The target was a MoaD/ThiS family protein from Solidesulfovibrio.

Target sequence: MSRAVSVRLLAGLARQAASAPPDGRLDLADGETVASLAARCGVDPAAVGTVLVNGRAAGPEVRLAPGDDVVFVPPITGG

Starting antibody Fv, with heavy (HC) and light (LC) chains each numbered sequentially: VH: QVQLVQSGAEVKKPGSSVKVSCKASGGSFSNSIFSWVRQAPGQGLEWMGGILPIFNLLNYAQKFQGRVTITADESTSTAYMELSSLRSEDTAVYYCARLELDFEFGKKDDDDDTHIWGQGTTVTVSS VL: QSALTQPASVSASPGQSITISCTGTSSDVRQLYLVSWYQQHPGKAPKLLIFDVSKRPSGVSHRFSGSKSGNTASLTISGLQAEDEADYYCSSVGANKQLVFGTGTKVTVL

Structure prediction before any mutation:
Amino acid sequence: MSRAVSVRLLAGLARQAASAPPDGRLDLADGETVASLAARCGVDPAAVGTVLVNGRAAGPEVRLAPGDDVVFVPPITGG
Amino acid sequence: QVQLVQSGAEVKKPGSSVKVSCKASGGSFSNSIFSWVRQAPGQGLEWMGGILPIFNLLNYAQKFQGRVTITADESTSTAYMELSSLRSEDTAVYYCARLELDFEFGKKDDDDDTHIWGQGTTVTVSS
Amino acid sequence: QSALTQPASVSASPGQSITISCTGTSSDVRQLYLVSWYQQHPGKAPKLLIFDVSKRPSGVSHRFSGSKSGNTASLTISGLQAEDEADYYCSSVGANKQLVFGTGTKVTVL
Repeated sequence: MSRAVSVRLLAGLARQAASAPPDGRLDLADGETVASLAARCGVDPAAVGTVLVNGRAAGPEVRLAPGDDVVFVPPITGG
Repeated sequence: QVQLVQSGAEVKKPGSSVKVSCKASGGSFSNSIFSWVRQAPGQGLEWMGGILPIFNLLNYAQKFQGRVTITADESTSTAYMELSSLRSEDTAVYYCARLELDFEFGKKDDDDDTHIWGQGTTVTVSS
Repeated sequence: QSALTQPASVSASPGQSITISCTGTSSDVRQLYLVSWYQQHPGKAPKLLIFDVSKRPSGVSHRFSGSKSGNTASLTISGLQAEDEADYYCSSVGANKQLVFGTGTKVTVL
């Protein structure tokens, strides 16, 4: 409810994310974007297929707001 | 027990379409990536595309963009691949494959216990 | 034309070790992201052996190991057994987030 967002890291993305929040919540930094959130979680952008913000695809430059639901999805390859 | 069962062999004429089904049992259908890979006689594997049904996310190989349609029907736990404007070089075995994803916060150590392939569907395109 | 090149064939005697290379030749795949390896016996569907360069799914023998260096990934099969005779494919996710398969390698056990 504060200035936090919800973050889910699917499949092997969670293994890479050494700084990922254990309860899936992360306080929003000033001017936080999809890209800066990924970096703070330790997510390699090369390993990400799609990022969803509130169920909608979002590019790395998209700014986040308190209460946003962010999901990092691996590439849709089945591989 | 997780399984993928594909529809039977098809013989098609050039210019027509084929729709191959891939029925999944076990595991979570919506939380799985279903992908399609083909293999022409004596040739290697060729990725065609995939779908993640829970978010309706699609990814098509550039070569097949415009000719391939991949869909999923959660009510029947079945994924589909339709290839249009068939040519003789589309003769191949078509495979579906499934990778079930874990949807948890934090770390997950094992995310591919259910990476499985269907038995393949032979599609022959001849005039 | 696959951008991931493998040797066409490799052979060795039972008990020996072999290594199969997978080289990224285009800018899309040269970085070798998310490399996987698959085994395919004649008439059968492929089976995943290695994912994310070096990780084994449960149930896959520790005789299979994966690595990468530069633009080349490698699958090593140690203690070669008759049932290892099969075709082997690498795959990688390109910069465009699409899957590319390697050209395939036939392994023969002498």

All structures and binding outcomes described here were predicted by computation rather than measured.

Consider first HC Leu52 to Trp with HC Phe105 to His, which greatly worsened predicted binding relative to the starting design. In CDR-H3, Phe105 had rested against target Val7, Arg8, Asp23 and Gly24, whereas the smaller, more polar His made no lasting contact. Trp52 in CDR-H2 reached beyond target Ile76 to Leu10, Val73 and Pro74. Either the lost packing or the added bulk could have been responsible, and the starting sequence remained the working design.

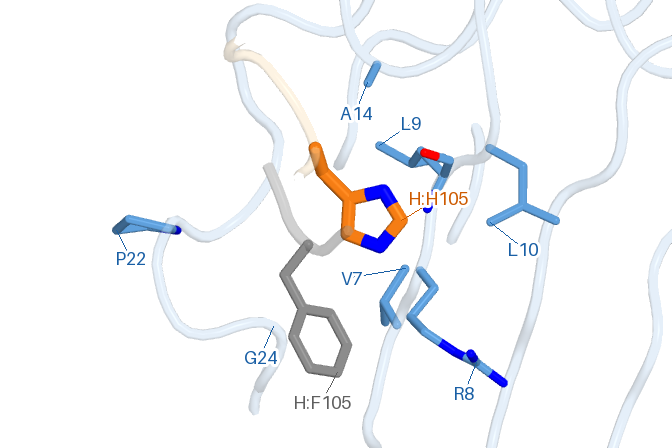
HC Phe105 to His near target Val7, Arg8 and Gly24, with the old side chain gray, the new one orange and target residues blue. These views use one predicted model apiece and draw its polar contacts as dashes; the text goes by what most predictions agree on, which may be fewer bonds.

According to the prediction, the variant combining HC Phe55 to Asp, HC Leu57 to Phe, HC Asn59 to Gln and LC Leu99 to Pro bound far worse than the working design. Phe55 in CDR-H2 had covered target Leu52, Val71 and Val73, but Asp retained only the leucine, and its charge probably suited this hydrophobic patch poorly. HC Phe57 lost target Val73 and Ile76, HC Gln59 lost the hydrogen bond to the Ile76 backbone, and the binder shifted on the target.

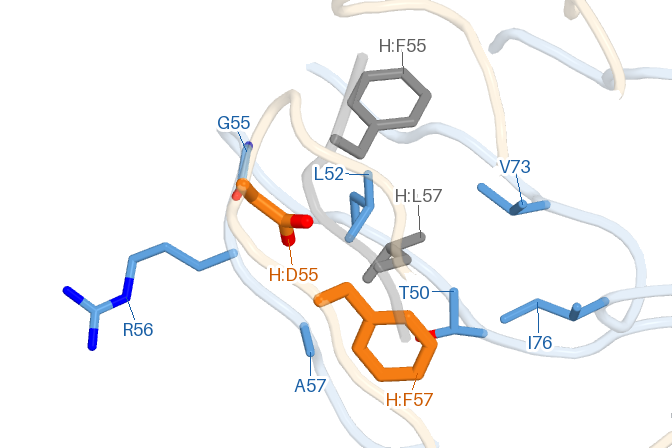
HC Phe55 to Asp and HC Leu57 to Phe near target Thr50, Leu52, Val73 and Ile76.

Given HC Gly106 to Ala and HC His115 to Arg, both in CDR-H3, the variant was expected to roughly equal the working design in binding. Residue 106 only grazed the target in either form. The longer Arg115 hydrogen-bonded to the backbone of target Gly79 instead of Gly78, while HC Asp109 lost its salt bridge with target Arg15. These changes may have offset each other, and neither substitution was kept.

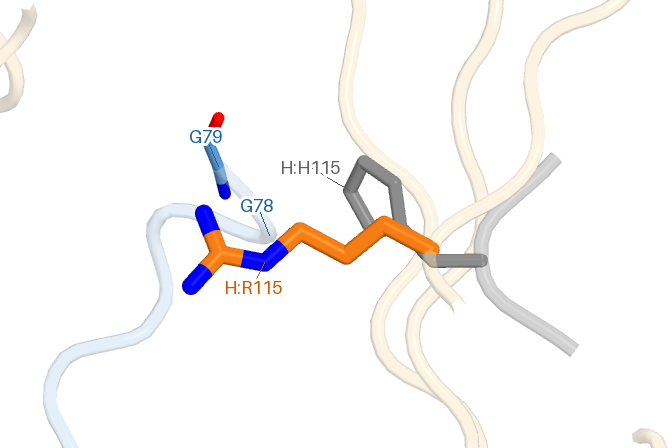
HC His115 to Arg near target Gly78 and Gly79.

Consider HC Asn59 to Phe with LC Val93 to Asn, which sharply weakened predicted binding. Asn59 had hydrogen-bonded to the backbone of target Ile76, and Val93 in CDR-L3 had lain against Pro75, both in the target's C-terminal tail. The variant could not be placed reliably, so its contacts were unknown, although a Phe side chain cannot supply that hydrogen bond.

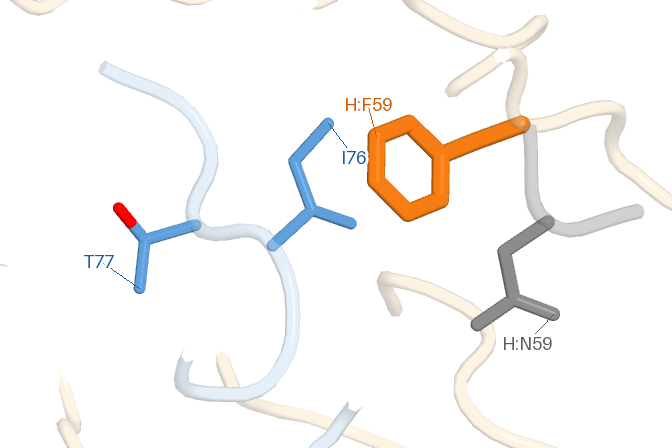
HC Asn59 to Phe, shown with target Ile76 and Thr77.

According to the prediction, the variant with HC Phe103 to Met, HC Lys107 to Tyr, HC Thr114 to Ile and LC Lys55 to Tyr bound better, and it became the working design. Lys55 in CDR-L2 had held a positive charge close to target Arg15. Tyr preserved the contact without the charge, plausibly relieving repulsion, and HC Tyr107 also settled against this arginine, although the HC Asp109 salt bridge disappeared. HC Met103 maintained contact with target Leu10, while HC Ile114 made no persistent contact. The individual contributions could not be separated.

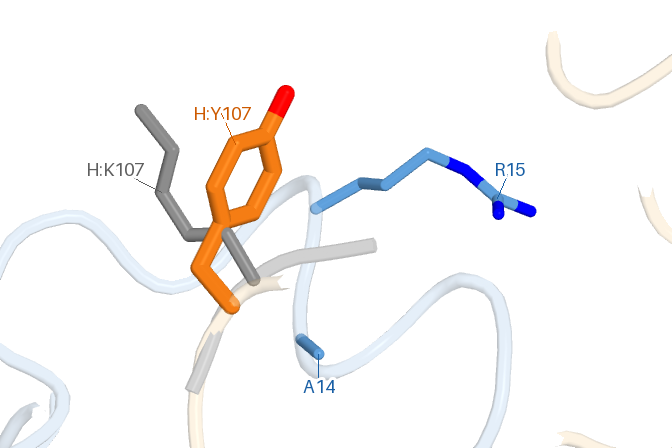
HC Lys107 to Tyr near target Ala14 and Arg15.

Given HC Leu52 to Ile, HC Leu101 to Asp, HC Tyr107 to Lys and HC Asp113 to Leu, the variant was expected to fall far short of the working design in binding. Asp101 gained a hydrogen bond to the backbone of target Ala11, and Ile52 still met target Ile76. However, Lys107 gave up the packing against target Arg15, which Leu113 only brushed. Along the target's tail, HC Trp47 lost its hydrogen bond and packing with Thr77, and HC Leu57 lost Ile76. These losses apparently outweighed the new contacts.

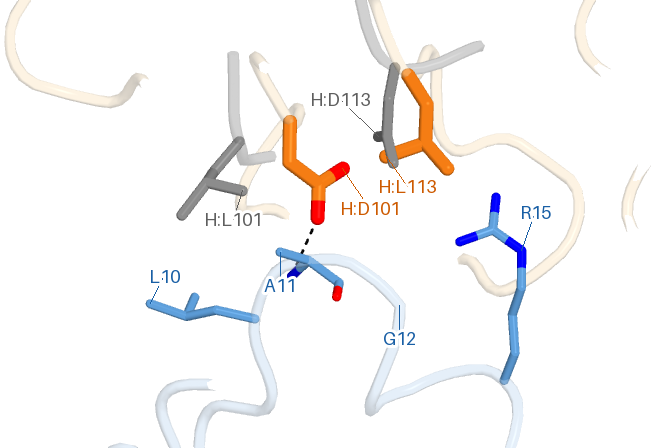
HC Leu101 to Asp and HC Asp113 to Leu near target Leu10, Ala11 and Arg15.

Consider HC Gly50 to Arg with HC Tyr107 to Leu, which made predicted binding much worse. Gly50 in CDR-H2 had sat just within reach of target Ile76, where a long, charged side chain may not have fitted. Leu107 removed the ring that had lain against target Arg15. No dependable model of the complex emerged to test either explanation.

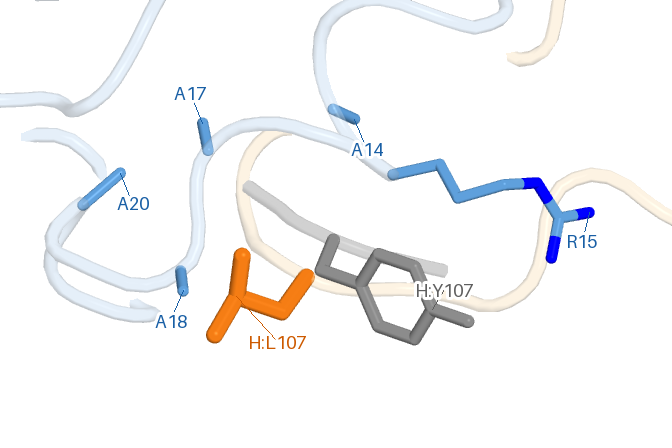
HC Tyr107 to Leu, shown with target Ala14, Arg15 and Ala20.

According to the prediction, the variant with HC Phe105 to Tyr and HC His115 to Arg bound better than the working design, and both substitutions were carried forward. Tyr105 kept the packing against target Arg8, extended it to Ser6 and Val7, and hydrogen-bonded to Asp69. Arg115 lost the bond to the target Gly78 backbone and lay near the like-charged Arg15. The contacts thus pointed to Tyr, with its ring and added hydroxyl, as the likelier contributor, although it was not tested alone.

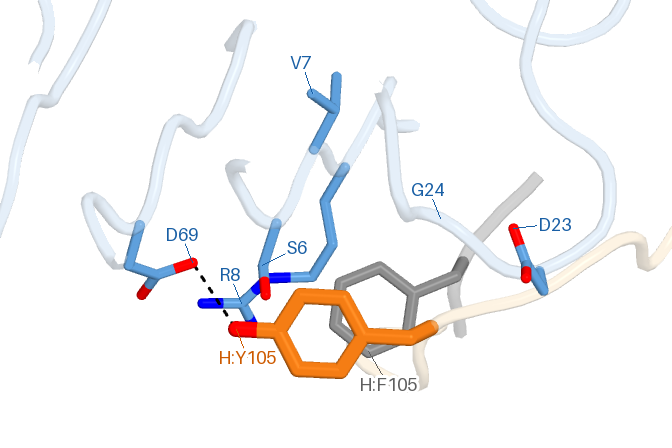
HC Phe105 to Tyr near target Ser6, Val7, Arg8 and Asp69.

Given the reversions HC Met103 to Phe and HC Tyr105 to Phe, the variant was expected to bind less well than the working design. Both rings still packed, Phe103 against target Leu10 and Phe105 against target Val7, Arg8, Asp23 and Gly24. Missing were the backbone hydrogen bond between Met103 and target Arg8 and the bond between Tyr105 and target Asp69, suggesting that this surface rewarded polar contacts as well as packing.

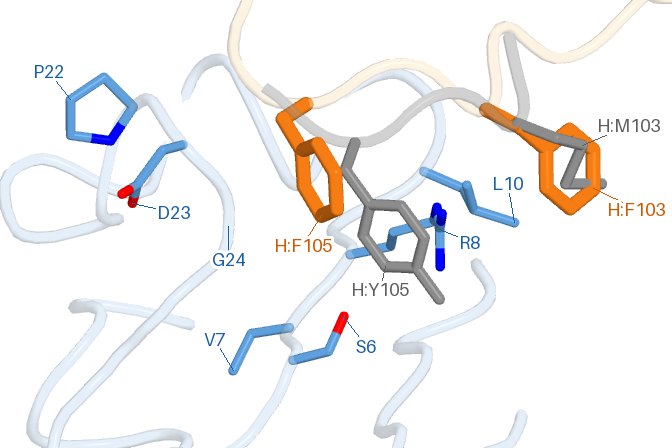
HC Tyr105 to Phe and HC Met103 to Phe near target Val7, Arg8, Leu10 and Gly24.

Consider LC Leu34 to Pro with LC Leu99 to Phe, which weakened predicted binding. Pro34 in CDR-L1 lost only marginal contacts, and Phe99 in CDR-L3 reached target Gly78 as well as Thr77. The hydrogen bond to the Thr77 backbone passed from HC Trp47 to HC Ser35, and HC Leu52 and Leu57 both lost target Ile76. The larger ring may have disturbed the seating of the tail.

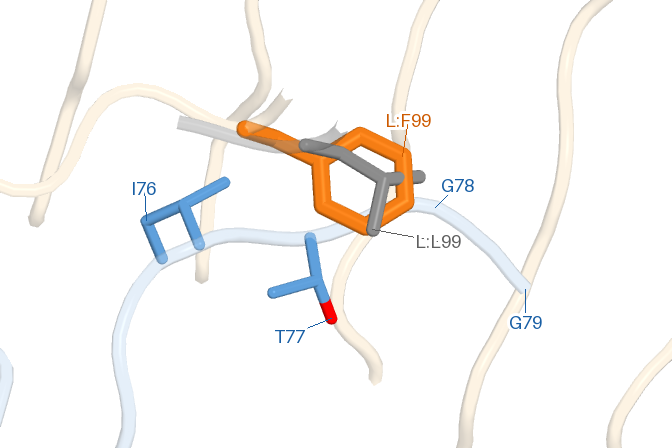
LC Leu99 to Phe near target Ile76, Thr77 and Gly78.

According to the prediction, the variant with HC Asn59 to Tyr and LC Val93 to Phe bound far worse than the working design. Tyr59 hydrogen-bonded to target Thr50 instead of the Ile76 backbone, and Phe93 kept target Pro75 but lost Thr77. HC Trp47 also parted from Thr77, and HC Leu52 from Ile76. The two aromatic side chains together were probably too bulky for the space beside the tail.

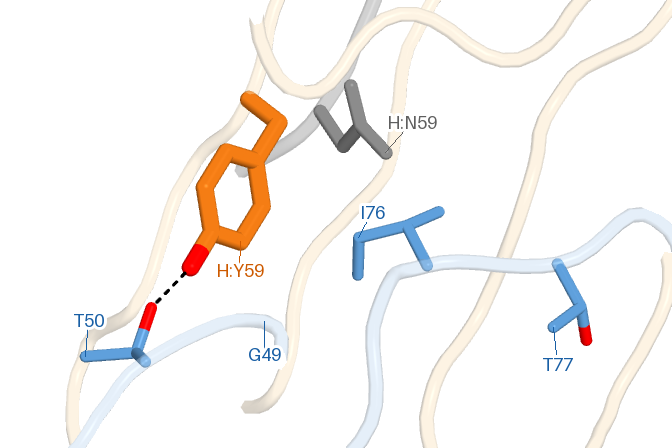
HC Asn59 to Tyr near target Thr50, Ile76 and Thr77.

Given HC Phe55 to Leu and LC Leu99 to Pro, the variant was expected to fall far below the working design in binding. Like Asp before it, Leu55 touched target Leu52 but missed Val71 and Val73, so covering that patch seemed to require size as well as hydrophobicity. Pro99 contacted target Thr77 and Gly78, but HC Trp47 lost its hydrogen bond, and HC Leu52 and Leu57 lost target Ile76. Both Phe55 substitutions came with LC Pro99, leaving the effects of the two positions entangled.

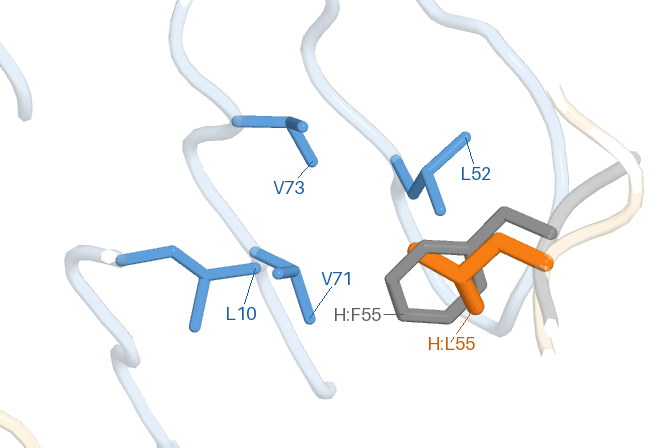
HC Phe55 to Leu near target Leu52, Val71 and Val73.

Consider HC Leu99 to His with LC Leu34 to Asp, which improved predicted binding and entered the working design. HC residue 99, in CDR-H3, exchanged a glancing contact with target Gly78 for one with Ala11. LC Leu34 had skimmed target Gln16, Pro75 and Gly79, whereas Asp34 had no consistent partner on the target. HC Arg115 no longer lay near target Arg15, which may have eased repulsion, but the direct contacts did not explain the gain.

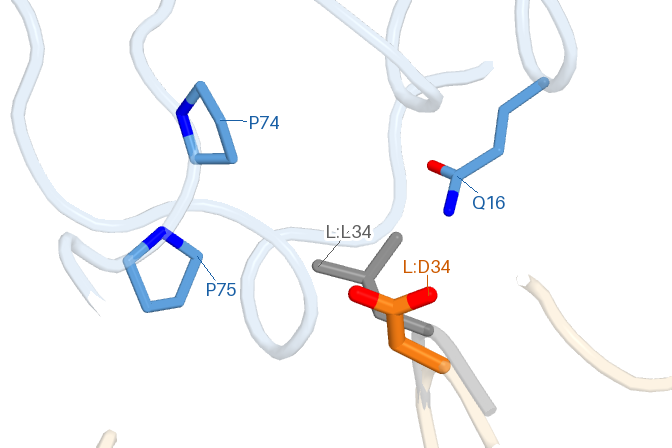
LC Leu34 to Asp near target Gln16, Pro74 and Pro75.

According to the prediction, the variant with HC Ser35 to Thr and LC Leu99 to Val bound worse than the working design. Thr35 in CDR-H1 pressed against target Thr77 and Gly78, which Ser had only grazed, and Val99 retained Thr77. Meanwhile, HC Ile33 lost its packing with Gly78 and HC Trp47 with Thr77, suggesting that even conservative changes in shape could unsettle the tail.

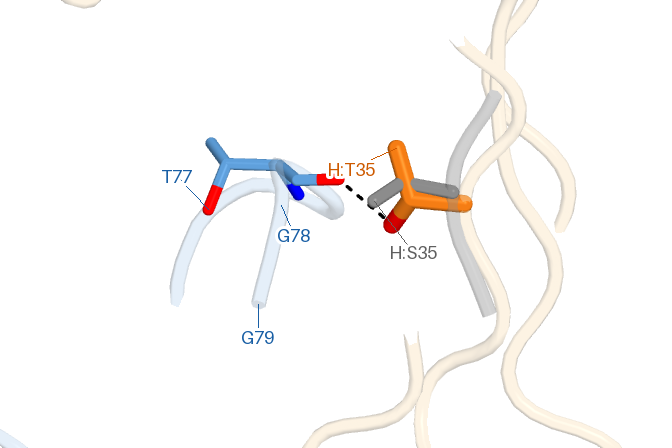
HC Ser35 to Thr near target Thr77, Gly78 and Gly79.

Given HC Leu52 to Gly and LC Lys97 to Arg, the variant was expected to fall short of the working design in binding. Gly52 gave up most of the contact with target Ile76. Arg97 in CDR-L3 kept the hydrogen bond to the target Val48 backbone, exchanged that to Ala46 for one to Pro45, and added packing against Gly49. HC Trp47 again lost target Thr77, which bonded instead to HC Ser35 and His99, possibly because the tail had lost hydrophobic support.

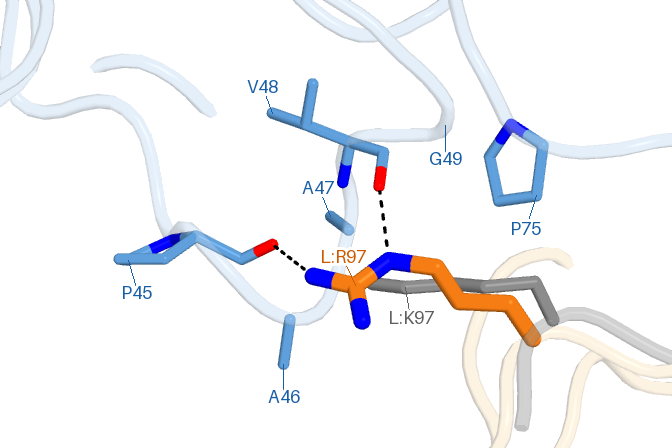
LC Lys97 to Arg near target Pro45, Ala46, Val48 and Pro75.

The best design overall carried HC Leu99 to His, Phe103 to Met, Phe105 to Tyr, Lys107 to Tyr, Thr114 to Ile and His115 to Arg, together with LC Leu34 to Asp and Lys55 to Tyr. Its interface was modelled with confidence, and it was predicted to bind far better than the starting design.

Final sequence: VH: QVQLVQSGAEVKKPGSSVKVSCKASGGSFSNSIFSWVRQAPGQGLEWMGGILPIFNLLNYAQKFQGRVTITADESTSTAYMELSSLRSEDTAVYYCARHELDMEYGYKDDDDDIRIWGQGTTVTVSS VL: QSALTQPASVSASPGQSITISCTGTSSDVRQLYDVSWYQQHPGKAPKLLIFDVSYRPSGVSHRFSGSKSGNTASLTISGLQAEDEADYYCSSVGANKQLVFGTGTKVTVL

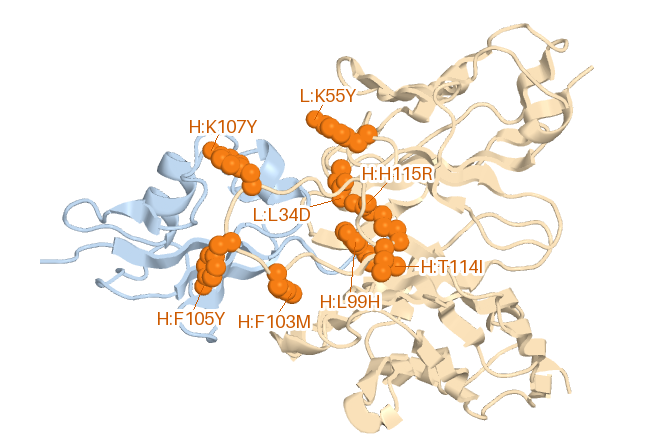
The final complex, with the target pale blue, the binder pale orange and side chains that differ from the start as orange spheres.

Overall, the predictions favored a close fit around the target's tail. Hydrophobic HC Ile33, Leu52 and Leu57 surrounded target Ile76, while LC Val93 and Leu99 between them supported Pro75 and Thr77. HC Asn59, HC Trp47 and LC Lys97 supplied hydrogen bonds to the target backbone, respectively at Ile76, at Thr77, and at nearby Ala46 and Val48. An aromatic ring at HC 55 best covered target Leu52, Val71 and Val73.

Elsewhere, the favored combination had Met at HC 103 and Tyr at HC 105, which joined packing with hydrogen bonds to target Arg8 and Asp69. Target Arg15 appeared to prefer aromatic and acidic neighbors, ending against LC Tyr55 with salt bridges to HC Asp110 and LC Asp52, while HC Tyr107 bonded to the target Ala20 backbone. Although substitutions were only tested in groups, the predictions disfavored variants with added bulk beside the tail, smaller residues at HC 52, 55 or 105, or a replacement for LC Leu99. New contacts did not make up for loosening the hold of HC Trp47 on target Thr77 in any modelled variant.